A tryptophan on a loop is the landmark of this site on a bacterial DinB family protein, our target. The helices nearby offer a mix of aromatic and charged side chains to a 66-residue minibinder. Nothing here is measured in a laboratory: both structures and outcomes are computed predictions.

Target sequence: MSNHLQNFLADAALKAAADLETALGRVPAEKRNWSAMGDARPPLDLVAECALLNGSTANLIETHQFTTDFEQYGRDKAALAQDEAAALALLRENSARVAETIRAVPSEDLAIQVEMPWGPMTLEQIISYPFWNMSYHEGQINYVASLLGCLK

Starting binder: SNIDYLIEEIEKIRKSKKLDDEEKIKLLEMLEVSLVGPSEFGQFHTEERKEILKKVIEENIEKVLQ

Folding the sequences together gives this model.
């Protein structure tokens, strides 16, 4: 029980990654890099974000430092959004990595504050982010699927 | 909280020697969504900081278009 939160959130992140991939699979292949309307982001843009942010979150947990290069992030996300196989491979790899990293956080470290550009966050807040972010974007992808009549 | 890191990142994109003007605009518009919108990084900012970041991004887009 001493690591119950870390184990729960690691498992939640792995389930959220699987659900995100399943949601993408509902969208017809030719619509996966397509904006439904207005400012809507294409499903593959959302998957690419999650794949990249799971990796950077693992780095953040390990180093306690926010170091995102936003130009490189934007270029990497755009490239992954054009390459579904690469995006899914990275999603699987970085979800496994971030889940292992979350699981390994000692309970005494949960109160450690990390300086983020928007203010301090505790490790407890940071380890919840992969599950939250992937579930949020799963919802968006499922909504796109529903607009296409593809929810089943 | 230190918003200066984000302002510096926005200005680096505008000043980049690796990007043409169209690429700069595209990345700056993506960052407006990512830093000011309701998800991704934007979920963590107060409305006051979102207003500052939006203004900074839009000023840098204007400078690229000049």

The binder's first two helices lie against the target around F70, and the following loop reaches from target R41 to that tryptophan, W118. Each replacement is made in the best binder so far, the current lead.

## Trial 1

Would swapping the starting design for S1K+E9M improve predicted binding? No, it is a large setback. Binder S1 rests on target W118, while E9, in the first helix, lies against target F70 and hydrogen-bonds to its backbone. The variant cannot be placed reliably. Methionine's side chain cannot replace that bond, a plausible cost, though either replacement could be responsible.

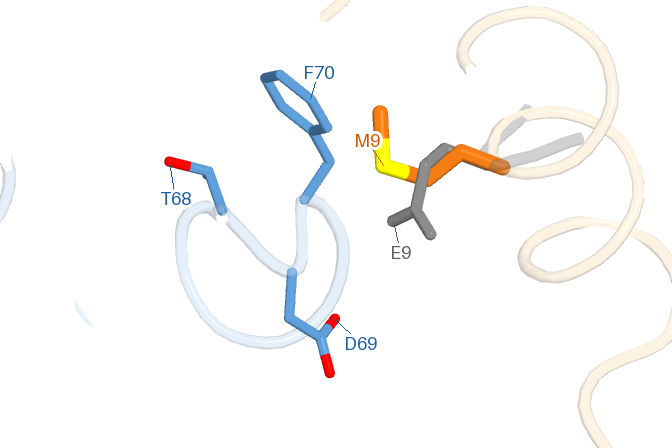
E9M beside target T68, D69 and F70, with the old side chain gray, the new one orange and target residues blue. These views use one predicted model apiece and draw its polar contacts as dashes; a bond that most other predictions lack is treated as absent in the text.

## Trial 2

Can you tell whether E9D+F44L improves or worsens modelled binding? It worsens it sharply, and no dependable pose emerges. Aspartate keeps the charge of binder E9 but may fall short of the target backbone. Leucine removes the ring that binder loop residue F44 lays against target W118, M121 and Y129. The two effects cannot be separated.

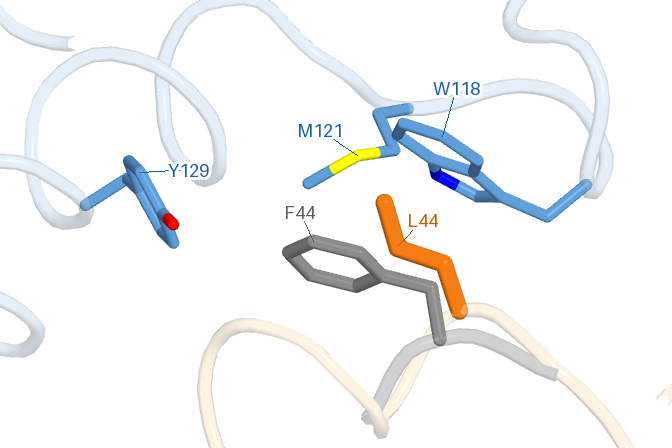
F44L with target W118, M121 and Y129.

## Trial 3

Does D21N+R49Q improve predicted binding, or is it a liability? It improves it, and both replacements enter the current lead. Binder position 21, in the second helix, has no lasting target contact before or after. In the third helix, R49 leans on target W118 and bonds to its backbone, whereas Q49 only grazes P117 and W118. Meanwhile, binder I3 gains a backbone-to-backbone hydrogen bond with target P117. That may explain the gain, but neither replacement can claim it alone.

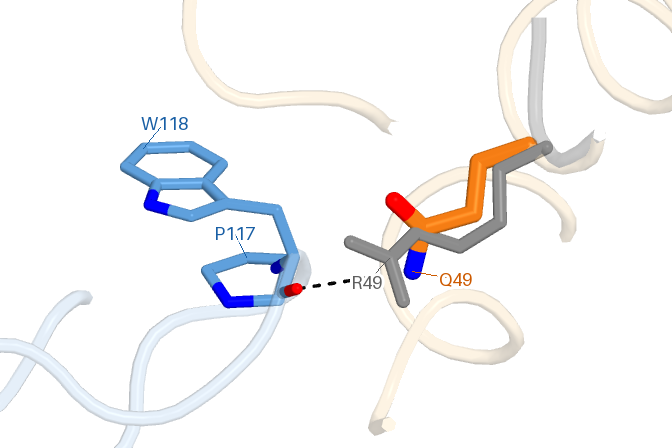
R49Q near target P117 and W118.

## Trial 4

Is the K18R+F44D variant predicted to be a stronger binder? No, a much weaker one, with no trustworthy placement. Binder loop residue K18 only brushes target E71, and arginine preserves its charge. F44D is the likelier culprit, since burying a carboxylate against target W118, M121 and Y129 would strip it of water with little in return.

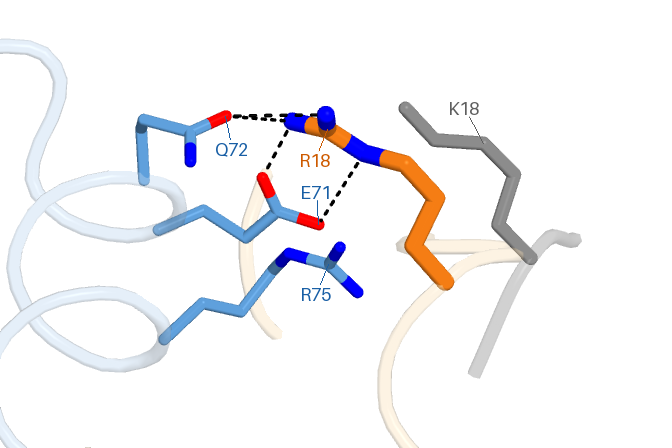
K18R near target E71, Q72 and R75.

## Trial 5

Does S34A reduce the binder's modelled hold on the target? Yes, greatly, and the pose becomes uncertain. Binder S34, in the second helix, makes only glancing contact with target Y73. Alanine removes just its hydroxyl, and the contacts do not explain why that matters so much.

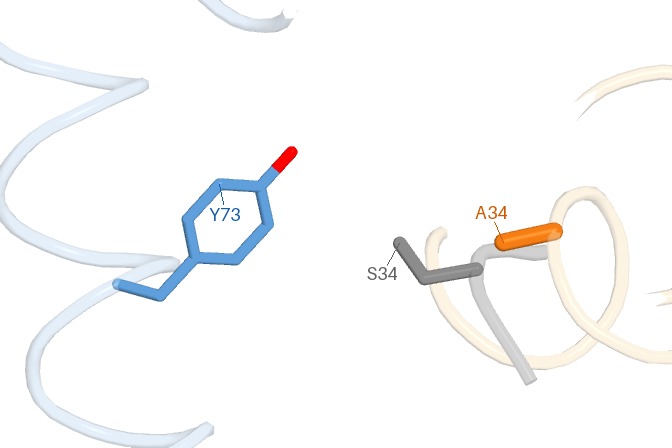
S34A beside target Y73.

## Trial 6

Would trading the current lead for E40Y improve predicted binding? No, it is a setback. Binder loop residue E40 forms salt bridges with target R41 and K77 and a hydrogen bond with Y73, which probably offset its closeness to the target's negative E49. Tyrosine instead settles against target M121, Y129 and W132. The binder shifts and, despite some new contacts, loses the bond from its I3 to target P117. The carboxylate seems to help position the loop.

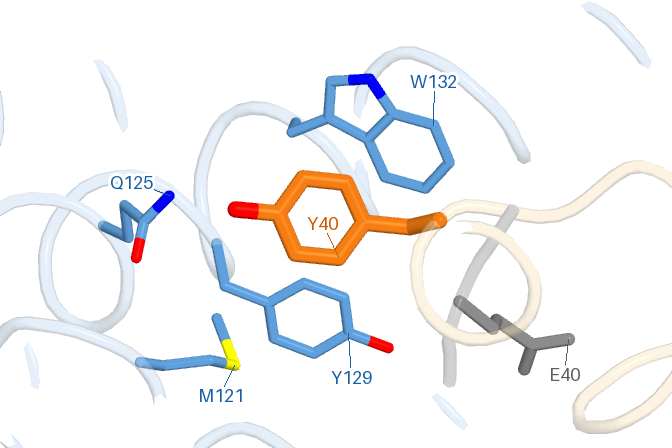
E40Y with target M121, Y129 and W132.

## Trial 7

Does N2M+Q43L improve or worsen computed binding? It worsens it severely, leaving no reliable pose. Binder N2 bonds to target P117 backbone to backbone, and binder loop residue Q43 rests on target W132. In principle the new residues could keep both contacts, so the cause is unclear.

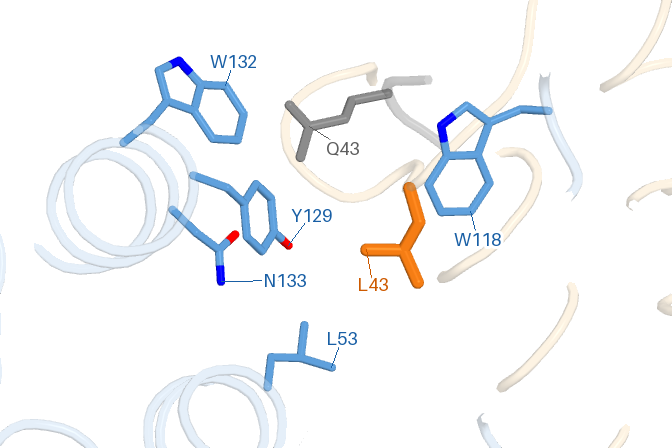
Q43L among target Y129, W132 and N133.

## Trial 8

Does S16T+F44Y help predicted binding, or is it a liability? It is a serious liability, and the binder's placement is unresolved. Binder S16, in a loop, only skims target E71. Tyrosine keeps the ring of binder F44 but adds a hydroxyl that may fit poorly among target W118, M121 and Y129, although S16T could also contribute.

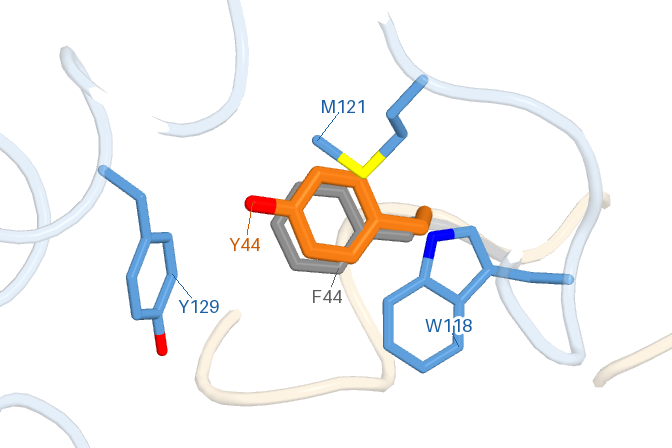
F44Y with target W118, M121 and Y129.

## Trial 9

Is I13W+E40A expected to bind more strongly? No, far more weakly, and without a settled pose. Tryptophan adds bulk where binder I13, in the first helix, meets target E71. Alanine removes the carboxylate that links binder position 40 to target R41, K77 and Y73. Crowding, lost charge pairing or both could be at work.

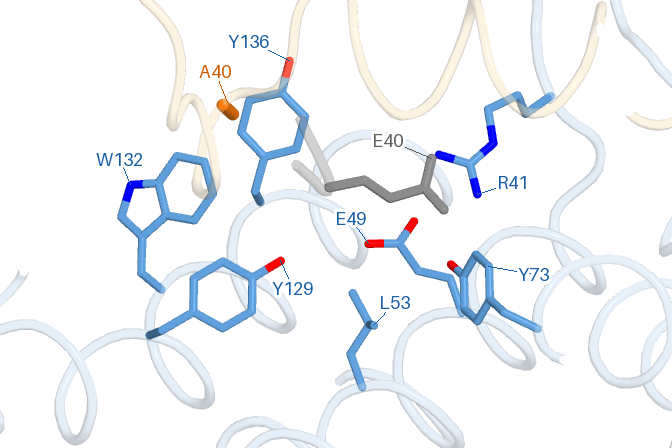
E40A with target R41, E49 and Y73.

## Trial 10

Does S39E loosen the predicted hold? No, the hold becomes much firmer, and S39E joins the current lead. Binder loop residue S39 simply rests against target Y136. Glutamate keeps that contact and adds a salt bridge with target R41 and hydrogen bonds to Y136 and Q140. Its length and charge appear to engage partners that serine leaves unused. Elsewhere, binder Y5 gains contact with target T67, and binder M30 moves from target Y73 and K77 to G74.

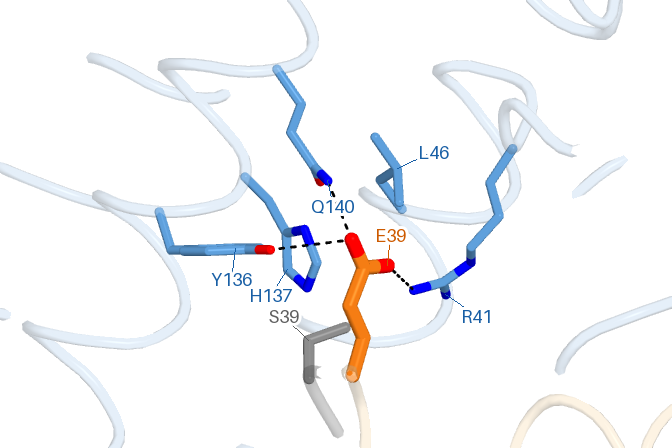
S39E among target R41, Y136 and Q140.

## Trial 11

Would adopting E9Q+H45N improve modelled binding? No, it is a major setback. Binder E9 holds target F70, and binder loop residue H45 lies on target W118. Neither new residue keeps a steady contact, and the binder shifts. Removing the negative charge near target D69 looks attractive, but any relief is apparently outweighed in this pair.

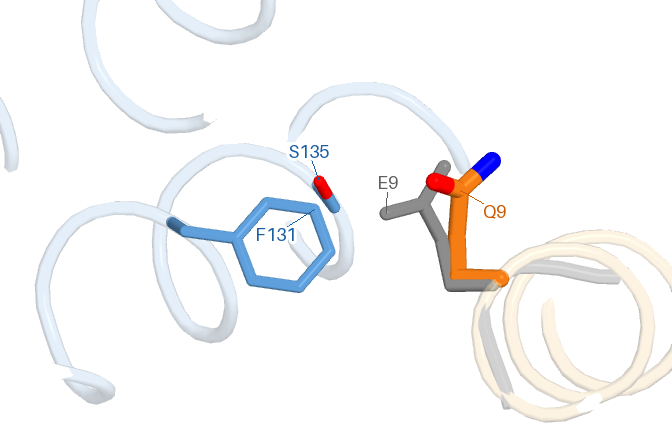
E9Q, with the old binder laid onto the new pose, shown with target F131 and S135.

## Trial 12

Can you tell whether E40Q+H45M improves or worsens predicted binding? It worsens it. Methionine keeps binder position 45 against target W118. Binder Q40 still touches target E49, now without charge repulsion, but loses the salt bridges to R41 and K77 and the bond to Y73. That loss is the likelier cause, though the pair does not isolate it.

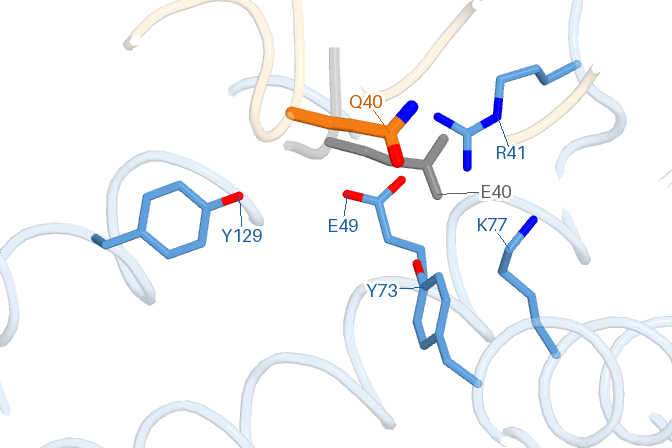
E40Q with target R41, E49, Y73 and K77.

## Trial 13

Is S1G an asset to computed binding, or a liability? It is a large liability, with no credible pose. Binder S1 now only brushes the target loop from M116 to G119. Glycine removes the side chain and frees the backbone, but such faint contacts do not account for the result.

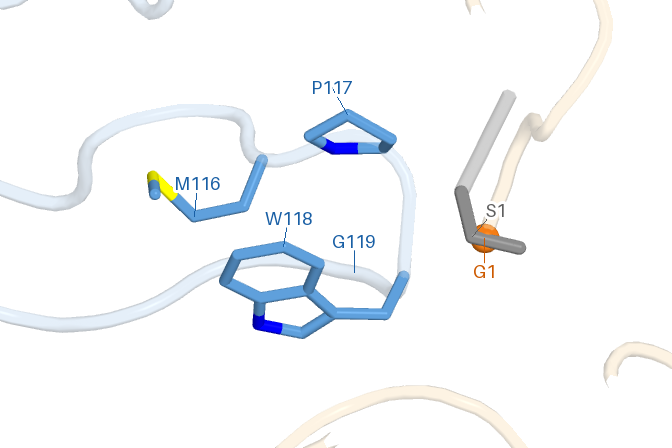
S1G beside target M116, P117, W118 and G119.

## Trial 14

Is the F41W+Q43H variant a stronger binder in the prediction? No, it is far weaker. Binder loop residue F41 nestles among target L53, F66, F70, Y73 and W118. Tryptophan lies instead against W118, M121 and Y129 in a shifted pose, suggesting that it is too large for the pocket. Binder H43 keeps target W132 and adds Y136, while binder E39 loses its bond to Y136, so both replacements may contribute.

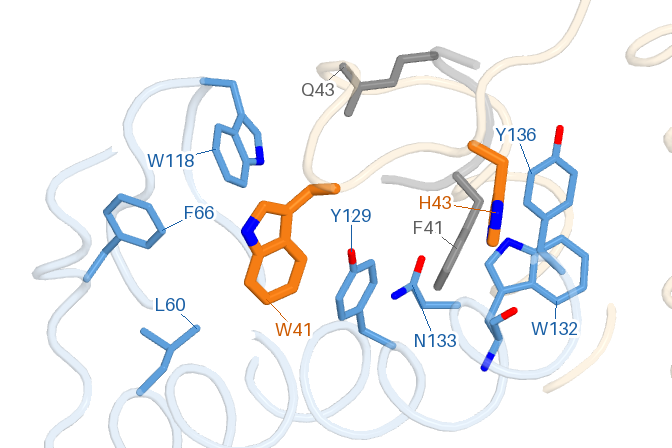
F41W+Q43H with target F66, W118, Y129, W132 and Y136.

## Trial 15

Does H45Y weaken the modelled hold? Yes, by a wide margin. Tyrosine keeps histidine's contact with target W118 and also reaches P117, but binder Y5 loses its grip on target F66 and T67. The larger ring seems to gain local contact at the expense of the first helix's fit.

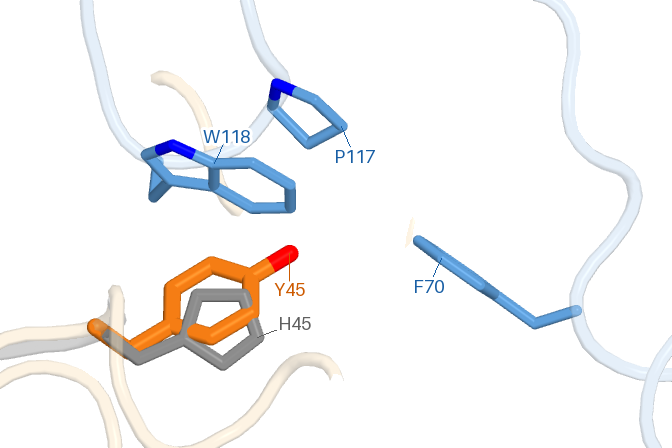
H45Y with target F70, P117 and W118.

## Trial 16

Would switching to E39D+F41Y improve predicted binding? No, it is a steep setback. Binder D39 keeps the salt bridge to target R41 and the bond to Q140, but no longer hydrogen-bonds to Y136. Binder Y41 has the same neighbors as phenylalanine, and binder Y5 loses target T67. A shorter acid, a hydroxyl in a hydrophobic pocket, or both could explain the cost.

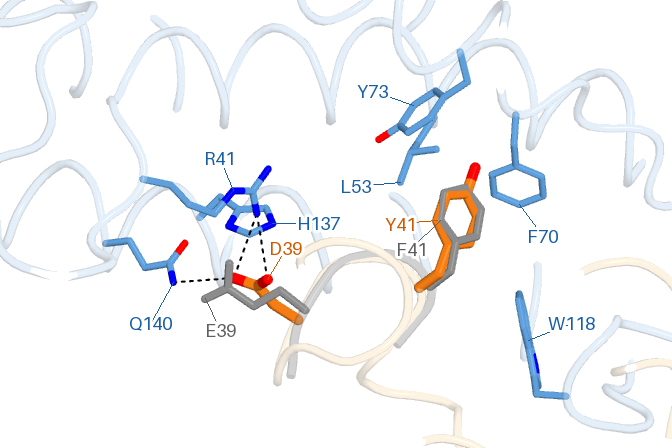
E39D+F41Y with target R41, L53, F70, Y73 and Q140.

## Trial 17

Does N2W+E9D make computed binding better or worse? Much worse, and the binder cannot be placed with confidence. Tryptophan adds bulk where the backbone of binder N2 bonds to target P117. Aspartate again shortens the side chain that reaches target F70. Both trials containing E9D fare badly, which is suggestive, but neither tests it alone.

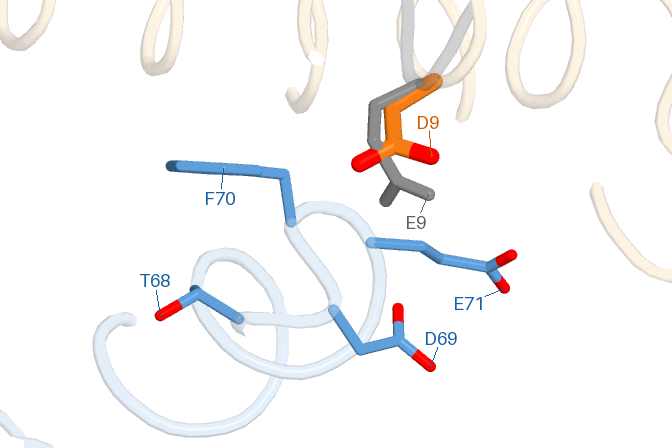
E9D beside target T68, D69, F70 and E71.

## Trial 18

Does S1G+H45L improve predicted binding, or is it a liability? It improves it, and both replacements are kept. Binder G1 grazes the same target loop as serine, L45 takes over histidine's contact with target W118, and binder L35 loses target F70. Since S1G alone does badly, H45L makes the difference in this background, though it is never tested with S1. Compact, nonpolar leucine may suit the tryptophan's surface, but the contacts do not explain the reversal.

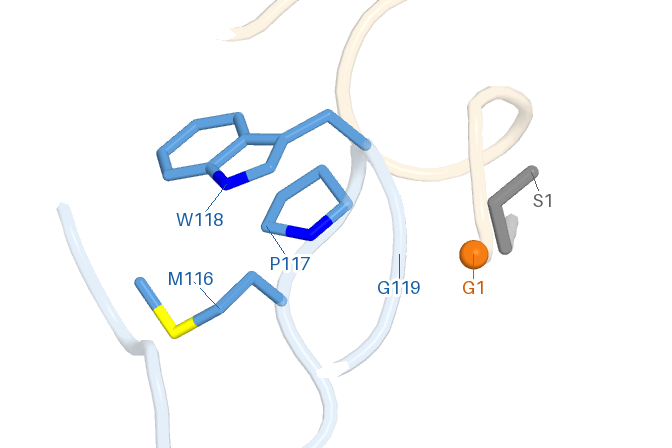
S1G with the target loop from M116 to G119.

## The resulting design

The best design carries S1G+D21N+S39E+H45L+R49Q. Its interface is modelled with confidence, and it is predicted to bind far better than the start.

Final binder: GNIDYLIEEIEKIRKSKKLDNEEKIKLLEMLEVSLVGPEEFGQFLTEEQKEILKKVIEENIEKVLQ

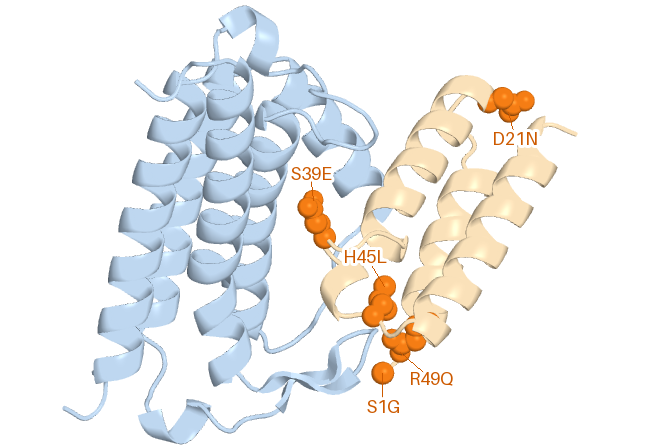
The final complex, with the target pale blue, the binder pale orange and side chains that differ from the start as orange spheres.

## What this target wants

The predictions favor a binder loop that is acidic at one end and hydrophobic further along. Glutamate at binder position 39, the clearest single gain, engages target R41, Y136 and Q140, while glutamate at 40 links R41, K77 and Y73. Binder F41 fills the pocket between target F70 and W118, binder Q43 rests on target W132, and binder F44 and L45 cover target W118.

They also favor keeping the binder's first helix seated, with its Y5 along target F66 to T68, its E9 reaching the backbone of target F70, and its backbone at positions 2 and 3 bonded to target P117.

On the binder, the predictions argue directly against tyrosine at 40 or 45, alanine at 34, and glycine at 1 without L45. More tentatively, because the evidence comes from paired replacements, they argue against shortening or neutralizing the glutamates at 9 and 40, shortening E39, or exchanging either loop phenylalanine, even for another aromatic residue.